# Mutating an antibody Fv against a methionine–tRNA ligase

The starting design was an antibody Fv modelled against methionine–tRNA ligase from the Patescibacteria group, using a sequence that may cover only one domain. All structures and changes in binding described here were computed, and none was measured.

Target sequence: MNANIGLKPQIKFEDFAKVDMRIGTIVSAENVEDSEKLIKLQVDFGDLGKRQILSGIKQWFKPKSLIGKQAAFVINIGPRKMIGLESEGMILAVEYDGKIILIVPKKKAKNGSLIS

Starting design: VH: EVQLQESGPSLVKPSQTLSLTCSVTGDSKKIYYISWIRKFPGNKLEYMGYIGLLDNTFYHPSLKSRISITRDTSKNQYYLQLNSVTTEDTATYYCARGSMDYWGQGTSVTVSS VL: DIVLTQSPATLSVTPGDSVSLSCRASQSIRKALHWYQQKSHESPRLLIKYASELMSGIPSRFSGSGSGTDFTLSINSVETEDFGMYFCQQVYVRNQTFGGGTKLEIK

In silico complex, binder last:
């Protein structure tokens, strides 16, 4: 079902190195009242601090199920406003067969750990 | 069963914005991505772009300065906006679901003064 | 852009004949090629995905083969309902492209 998503163009390592990806722990989550799509996350990145991150994953996740989980995030994209709220990053997810699947570390990692 | 239906104006003047709607009815939970494709006179097909589940988009490079694909999940509608049209944008426009196994019937658009 | 060249442009046959339609890519697309049928005043109909995977509801007289740059759609014993346009599409890169089509017409 996802085979219609062709490859992106080739990039140089310099382009990849610009993307700052980190492990963070979701410490709070709540639905955004005026949105059919958005969950508002507070994410702990350890020494890098906490950030508010909005994600359009409401259809697939209840906020309670996210609290305490670690996940992979991009933190140098934004900030960007959505429904009057600010998002300072983006959670990474797999889109497969109508499902949204989060990317998580196999073992618990220190918050703020770099992904490369 | 999923049904897709394109709608919008059949005639647009040069330099204006073409706005089309793809309405999804039936089992809309089987829609993962919506693609827009157009067919020019002479049977040439062009893939214009898509929008996915997280509002992630791709646009054909030749159109990227003029095209916008959006959606409204509450209405099960997907939108194509093409700015600054010329007569070269005259085509039949289709929406299709991401597996490309189901297409709308198409809507004919003529760009003429 | 990855260019898909379909040949022949027109193929005239008698019902019962077996035919092969060609699609060639300007660079390798592995097996990321789809085949469509389009009849007059209808939307394209997906026949084959990923070079060789026959779609549900498509008659078994249709088959696809190929990999890399050279692809073939085969129709064994053409029936009158098979006449129309046939297009290939590459889905290897996000900037997807279509071939120019082959018209299958009655001789």
């Amino acid at each position: 079902m996802n085979a219609n998503i062709g490859l992106k163009p080739q990039i140089k390592f310099e382009d990849f190195a610009k993307v700052d990806m980190r492990i963070g722990t979701i410490v709070s989550a709540e639905n955004v009242e005026d949105s059919e799509k958005l969950i508002k996350l507070q994410v702990d990145f350890g020494d890098l601090g906490k950030r508010q991150i909005l994600s359009g994953i409401k259809q697939w996740f209840k906020p309670k199920s996210l609290i305490g989980k670690q996940a992979a995030f991009v933190i140098n994209i934004g900030p960007r406003k959505m429904i009057g709220l600010e998002s300072e990053g983006m959670i990474l997810a797999v889109e497969y067969d109508g499902k949204i699947i989060l990317i998580v570390p196999k073992k618990k990692a220190k918050n703020g750990s770099l992904i490369s | 069963e999923v049904q897709l239906q394109e709608s919008g104006p059949s005639l647009v003047k040069p330099s204006q914005t073409l706005s089309l709607t793809c309405s999804v009815t039936g089992d809309s939970k089987k829609i993962y991505y919506i693609s827009w494709i157009r067919k020019f006179p002479g049977n040439k097909l062009e893939y214009m772009g898509y929008i996915g589940l997280l509002d992630n988009t791709f646009y054909h490079p030749s159109l990227k300065s003029r095209i916008s694909i959006t959606r409204d999940t509450s209405k099960n509608q997907y939108y194509l906006q093409l700015n600054s049209v010329t007569t070269e944008d005259t085509a039949t426009y289709y929406c299709a679901r991401g597996s490309m196994d189901y297409w709308g019937q198409g809507t004919s658009v003529t760009v003429s003064s | 852009d990855i260019v898909l060249t379909q040949s022949p442009a027109t193929l005239s046959v008698t019902p019962g004949d077996s035919v092969s339609l060609s699609c060639r890519a300007s660079q390798s697309i592995r097996k990321a090629l789809h085949w469509y049928q389009q009849k007059s005043h209808e939307s394209p109909r997906l026949l084959i995905k990923y070079a060789s995977e026959l779609m549900s509801g498509i008659p078994s007289r249709f088959s696809g083969s190929g990999s890399g740059t050279d692809f073939t759609l085969s129709i064994n014993s053409v029936e009158t309902e098979d006449f129309g346009m046939y297009f290939c599409q590459q889905v290897y890169v996000r900037n997807q492209t279509f071939g120019g089509g082959t018209k299958l017409e009655i001789k």

Residues are numbered sequentially along each chain, rather than by an antibody convention.

The Fv sat across two patches. The target's N-terminal segment, Met1 to Lys8, ran past heavy Ser99, Tyr33 and Tyr50 and hydrogen-bonded to light CDR-L3. Heavy CDR-H2 covered the other patch, laying Leu53 and Leu54 against a surface that included target Trp60, Glu95 and Ile100. Nearby, heavy Asp55 formed a salt bridge with target Lys37.

Each step mutated the best design so far, called the incumbent, and was compared with it.

## Step 1: heavy Y32D and Y33D

Heavy Y32D and Y33D together left predicted binding unchanged. In CDR-H1, Tyr32 had rested against target Asp97 and Gly98, while Tyr33 had touched target Ile5 and hydrogen-bonded to target Glu95. Heavy Asp32 found no lasting partner, but heavy Asp33 hydrogen-bonded to target Asn2, and light Arg94 gained contact with target Leu7. These gains may have offset the losses. The starting design remained the incumbent.

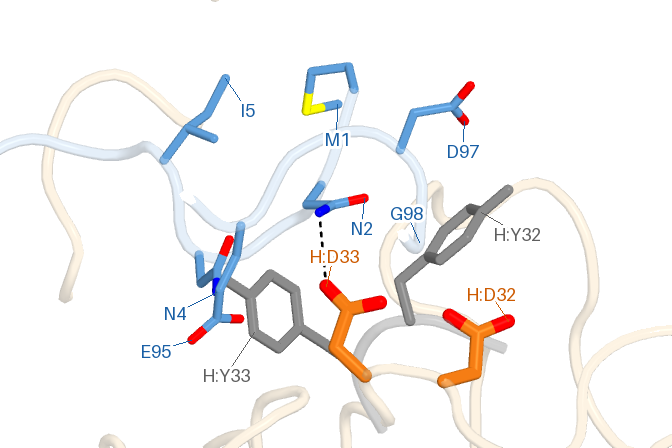
Heavy Y32D and Y33D are shown with target Asn2, Ile5, Glu95 and Asp97, with old side chains gray, new ones orange and target residues blue. The close-ups each come from a single predicted structure, whose polar contacts are dashed; the text counts only contacts that most of the models share.

## Step 2: heavy S99G

Heavy S99G was predicted to be tolerated, without a gain, and was not kept. This CDR-H3 serine had lain against target Met1, whereas glycine only grazed target Asn2. The serine's contact apparently contributed little.

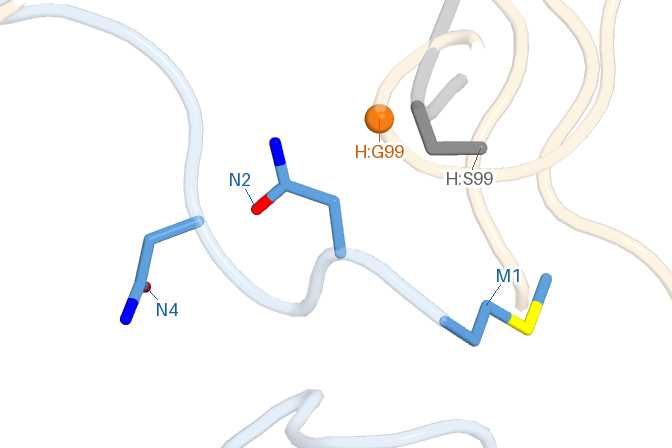
Heavy S99G is shown with target Met1, Asn2 and Asn4.

## Step 3: heavy S99T

Predicted binding was unchanged by heavy S99T, so serine stayed. Threonine, which adds a methyl group, preserved the contact with target Met1, and light Arg94 again picked up contact with target Leu7, to no evident benefit.

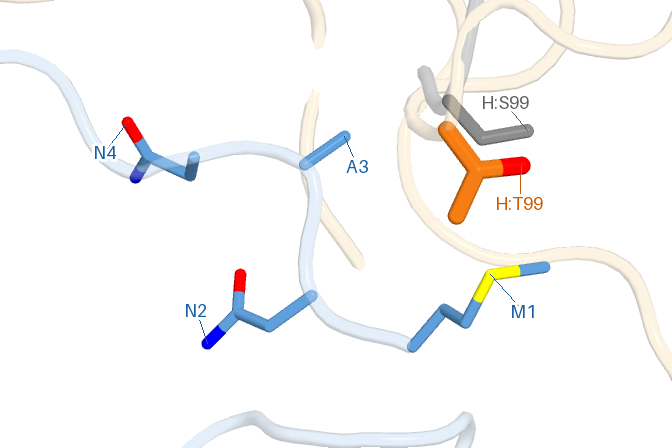
Heavy S99T appears beside target Met1 through Asn4.

## Step 4: light H34L and Y92I

Light H34L with Y92I was computed to be strongly unfavorable, and both were discarded. His34 in CDR-L1 had brushed target Asn4, and Tyr92 in CDR-L3 had held target Leu7 through packing and a backbone hydrogen bond. The mutant could not be placed reliably on the target, so contacts cannot explain the loss or assign it to either mutation.

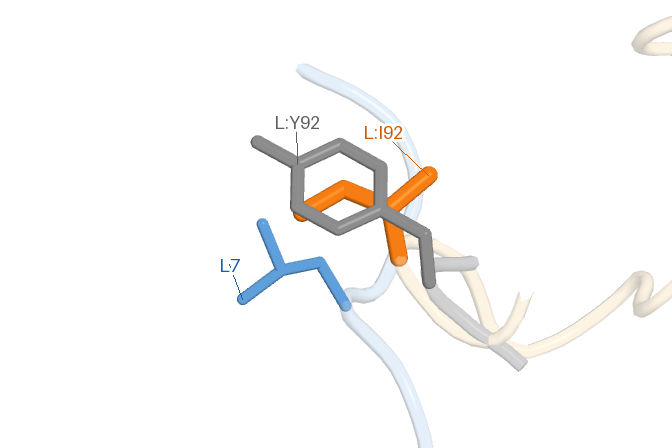
Light Y92I is shown with target Leu7.

## Step 5: heavy G52S

Heavy G52S improved predicted binding and gave a new incumbent. The CDR-H2 glycine had made no consistent contact, but serine hydrogen-bonded to target Glu95. Heavy Thr73, in the framework, also came against target Gln59. A small hydroxyl suits a neighboring carboxylate, and here it probably added a bond without crowding the adjacent leucines.

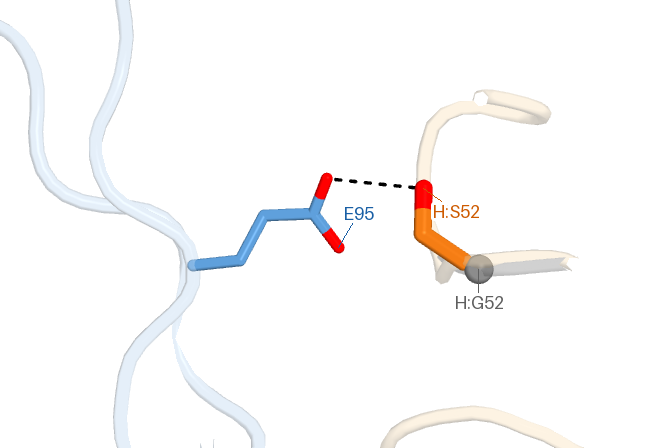
Heavy G52S is drawn with target Glu95.

## Step 6: heavy L53P and light R94S

The combination of heavy L53P and light R94S was predicted to be tolerated, but did not displace the incumbent. Proline kept the leucine's contact with target Trp60 while losing target Gly98, Ile100 and a backbone hydrogen bond to Glu95. On the light chain, serine retained backbone pairing with target Leu7 and gave up packing against target Gly6 and Lys8. Removing a positive charge near that lysine may have compensated for the losses.

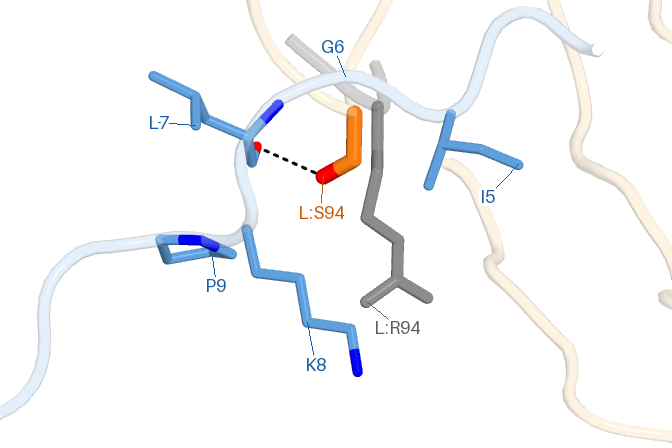
Light R94S is shown with target Ile5 through Pro9.

## Step 7: light Y92R

With light Y92R, predicted binding was unchanged, and tyrosine was retained. Arginine made the same backbone hydrogen bond and packing contact with target Leu7, suggesting that an aromatic ring was not essential here.

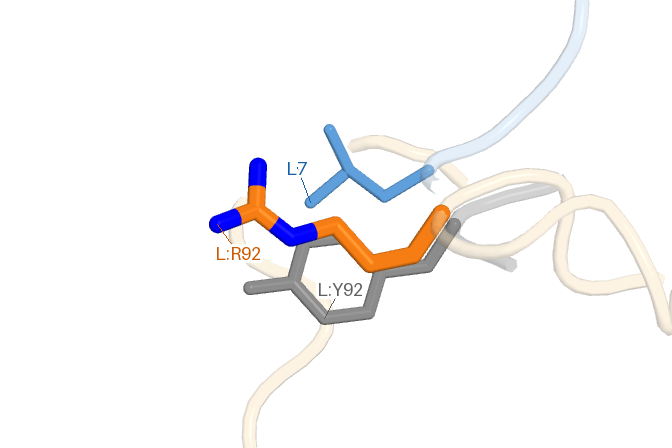
Light Y92R appears beside target Leu7.

## Step 8: heavy L53K and light R94S

Heavy L53K with light R94S was predicted to be severely damaging and was dropped. Lysine still reached target Trp60 and kept the backbone bond to target Glu95, but lost target Gly98 and Ile100. Heavy Asn56 also lost its hydrogen bond to that glutamate.

Light Ser94 behaved as in step 6, so the gap between these variants came down to lysine versus proline. Proline had lost the same packing, which suggests that the extra cost lay in bringing a charge into a largely nonpolar patch.

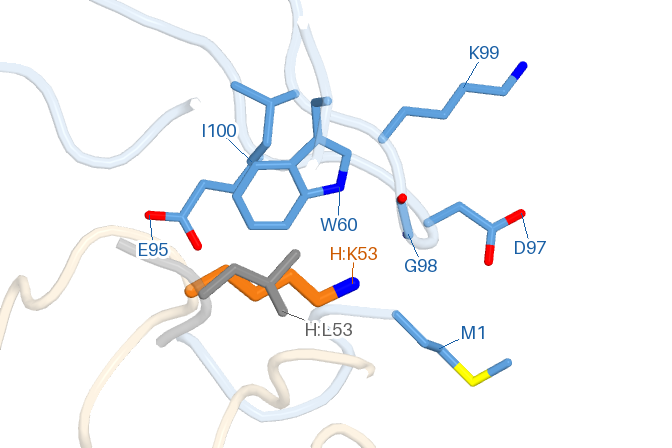
Heavy L53K is shown with target Trp60, Glu95, Gly98 and Ile100.

## Step 9: heavy Y33Q

Heavy Y33Q was computed to be neutral and was not carried forward. Tyrosine had leaned on target Ile5, and glutamine touched target Ala3 instead, apparently an even exchange.

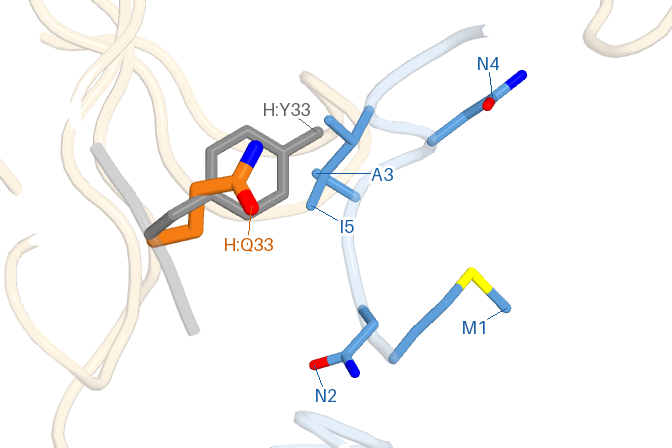
Heavy Y33Q is drawn with target Met1 through Ile5.

## Step 10: heavy L54N

Predicted binding was greatly reduced by heavy L54N, so leucine stayed. It had fitted against target Glu95 and Ile100, whereas asparagine reached only the glutamate. Heavy Thr73 also parted from target Gln59. Asparagine is similar to leucine in size but polar, so the likely cause was lost hydrophobic contact with target Ile100.

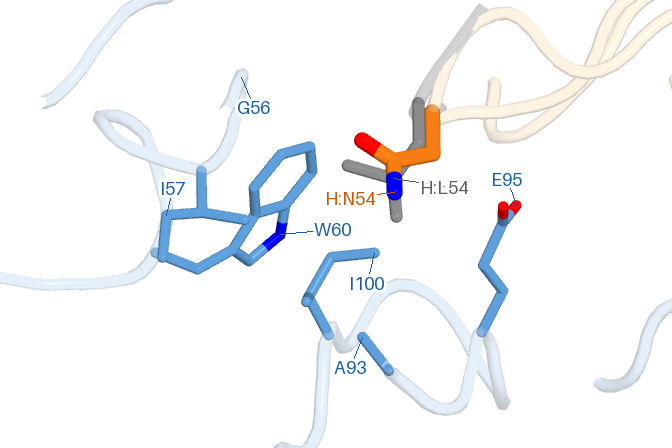
Heavy L54N is shown with target Trp60, Ala93, Glu95 and Ile100.

## Step 11: heavy S99G

Heavy S99G, now made alongside heavy Ser52, was predicted to be advantageous and joined the incumbent. Ser99 had only skimmed target Met1 and Asn2 in this background. Glycine formed backbone hydrogen bonds to target Asn2 and Asn4, and light Lys49 met target Met1. In the heavy framework, Thr73 shifted its packing from target Gln59 to Glu36, and Arg71 no longer lay near the like charge of target Lys37.

Removing the side chain may have let the backbones approach each other. The same mutation had been neutral in step 2, a reminder that an effect can depend on the rest of the design.

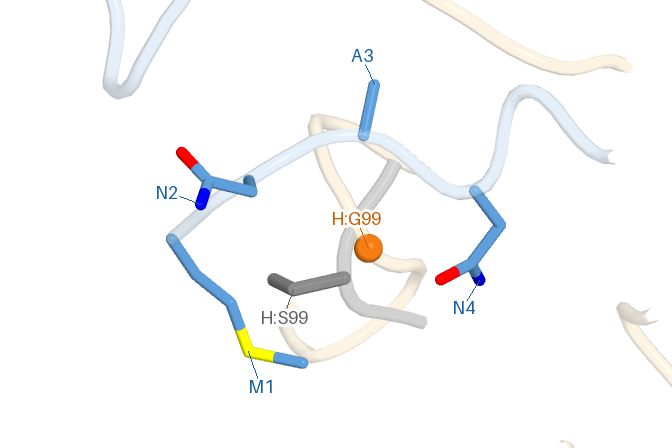
Heavy S99G appears with target Met1 through Asn4.

## Step 12: heavy Y33H and light R94Q

Together, heavy Y33H and light R94Q were computed to be favorable, and both were kept. Histidine retained the tyrosine's contact with target Ala3 but released target Ile5. Glutamine preserved backbone pairing with target Leu7 while removing the positive charge beside target Lys8. New backbone hydrogen bonds linked heavy Ile31 to target Gln59 and heavy Leu54 to target Glu95. Less repulsion and better seating of the heavy loops are both plausible, but neither mutation was tested alone.

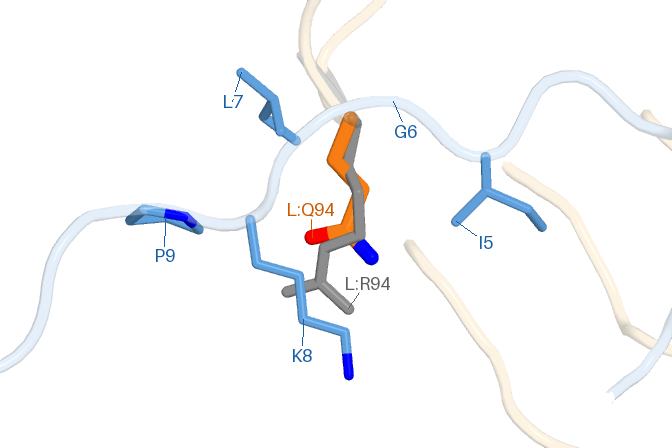
Light R94Q is shown with target Ile5 through Pro9.

## Step 13: heavy G99Y

Heavy G99Y reduced predicted binding and was set aside. Tyrosine kept the backbone bond to target Asn4, added one to target Asn2 and spread over target Met1 through Ala3. However, light Leu46 and Lys49 lost their hold on target Met1. The bulky ring may have displaced the N-terminus from a better resting place.

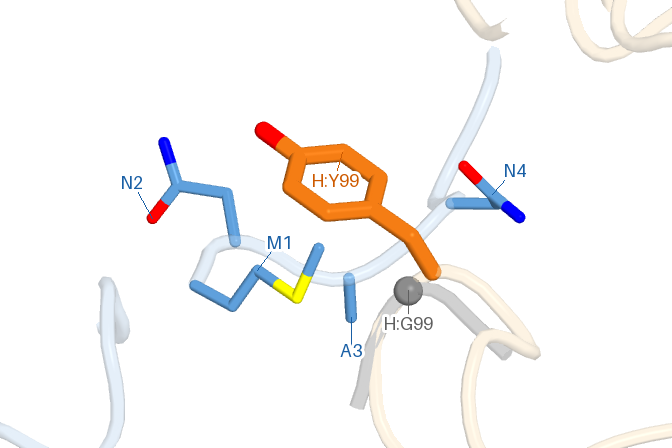
Heavy G99Y is drawn beside target Met1 through Asn4.

## Step 14: heavy H33L

Heavy H33L was predicted to be damaging, so histidine remained. Leucine kept contact with target Ala3 and added Ile5, but backbone hydrogen bonds disappeared from heavy Lys29 and Ile31 to target Gln59, and from heavy Leu54 to target Glu95. Extra local packing seemingly came at the expense of loop placement.

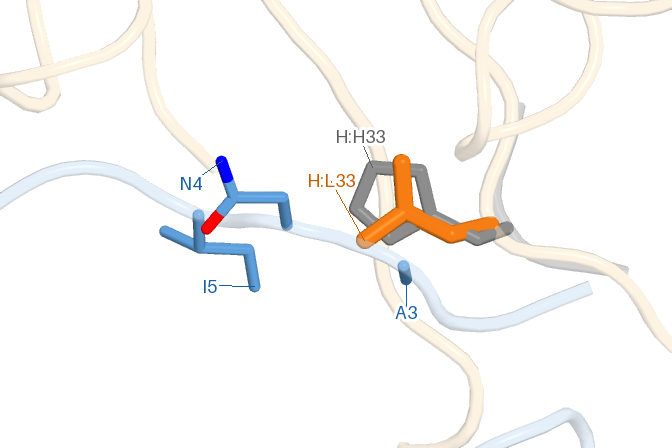
Heavy H33L is shown with target Ala3, Asn4 and Ile5.

## Step 15: heavy G98T

Heavy G98T was computed to be unfavorable and was not adopted. This CDR-H3 glycine had lightly touched target Met1 through Asn4, while threonine made no stable contact. Although heavy His33 gained target Ile5, heavy Gly99 lost its bond to target Asn4, and light Leu46 lost target Met1. The branched side chain probably disturbed a close fit.

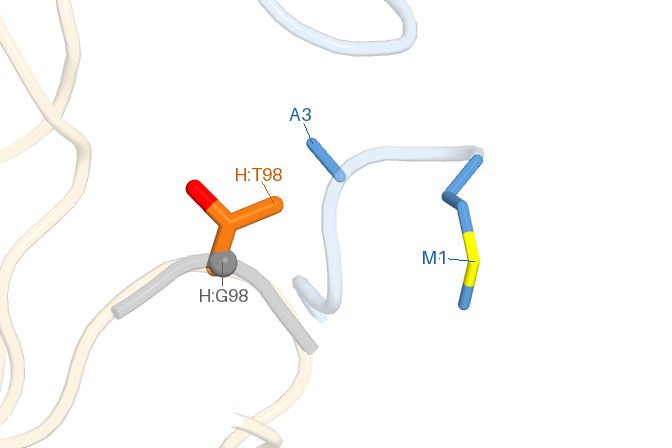
Heavy G98T appears with target Met1 and Ala3.

## Step 16: light Y92K

Light Y92K left predicted binding unchanged, and the incumbent stood. Like tyrosine and arginine, lysine lay against target Leu7 and paired with its backbone. Its long aliphatic stem presumably stood in for the ring.

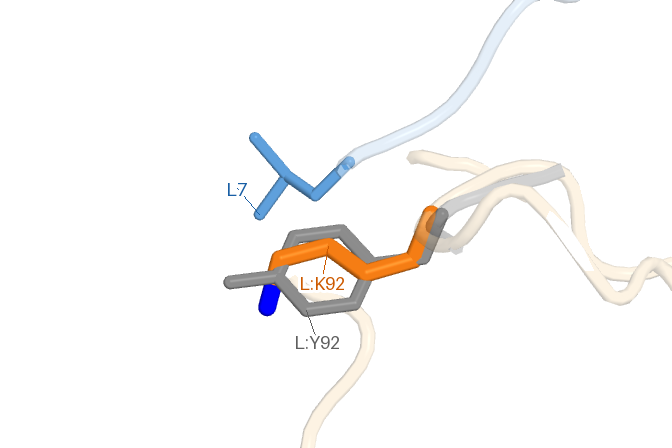
Light Y92K is shown with target Leu7.

## Step 17: heavy G98S

Heavy G98S was predicted to be tolerated, with no gain, and glycine stayed. Serine kept the same glancing contact with target Met1 through Asn4, suggesting room for a small, unbranched side chain.

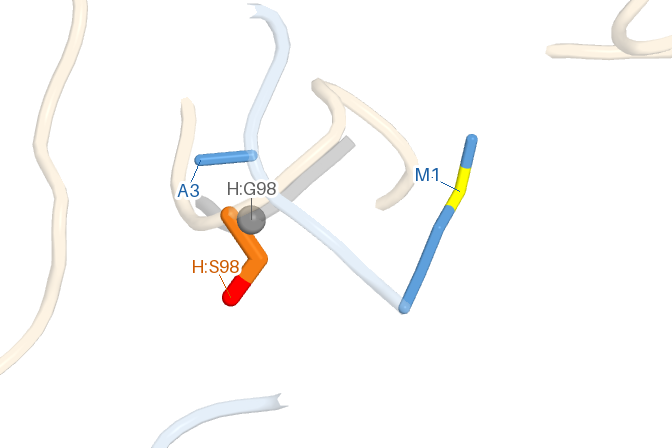
Heavy G98S is drawn with target Met1 and Ala3.

## The resulting design

The best design came from step 12 and carried heavy Y33H, G52S and S99G with light R94Q. Its predicted binding was greatly improved over the start, and its interface was modelled with confidence.

Final design: VH: EVQLQESGPSLVKPSQTLSLTCSVTGDSKKIYHISWIRKFPGNKLEYMGYISLLDNTFYHPSLKSRISITRDTSKNQYYLQLNSVTTEDTATYYCARGGMDYWGQGTSVTVSS VL: DIVLTQSPATLSVTPGDSVSLSCRASQSIRKALHWYQQKSHESPRLLIKYASELMSGIPSRFSGSGSGTDFTLSINSVETEDFGMYFCQQVYVQNQTFGGGTKLEIK

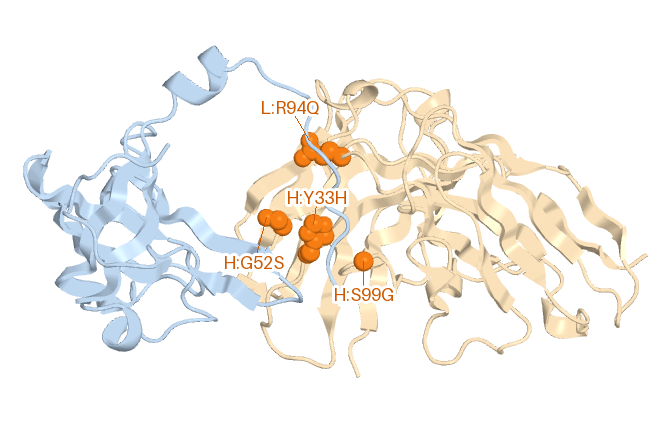
The whole final complex shows the target in pale blue, the binder in pale orange and the side chains that differ from the start as orange spheres.

## What this target wants from a binder

Around target Trp60, Glu95 and Ile100, the predictions favored a small hydrogen-bond donor, heavy Ser52, followed by nonpolar residues at heavy 53 and 54. They argued strongly against asparagine at 54 and against lysine at 53, the latter tested only with light R94S.

Along the target's N-terminus, they favored leaving room for backbone contact, with glycine at heavy 99 and glycine or serine at heavy 98. Bulky tyrosine at 99 and branched threonine at 98 were disfavored. At heavy 33, histidine was preferred to leucine.

Light 92 and 94 held target Leu7 through their backbones. Position 92 accepted tyrosine, arginine or lysine, while neutral glutamine at 94, beside target Lys8, was favored in combination with heavy His33. Light His34 hydrogen-bonded to target Asn4 in the final model, and the predictions weighed heavily against combining light H34L with Y92I. Overall, they favored side chains that preserved the surrounding interface over those that added local contacts at its expense.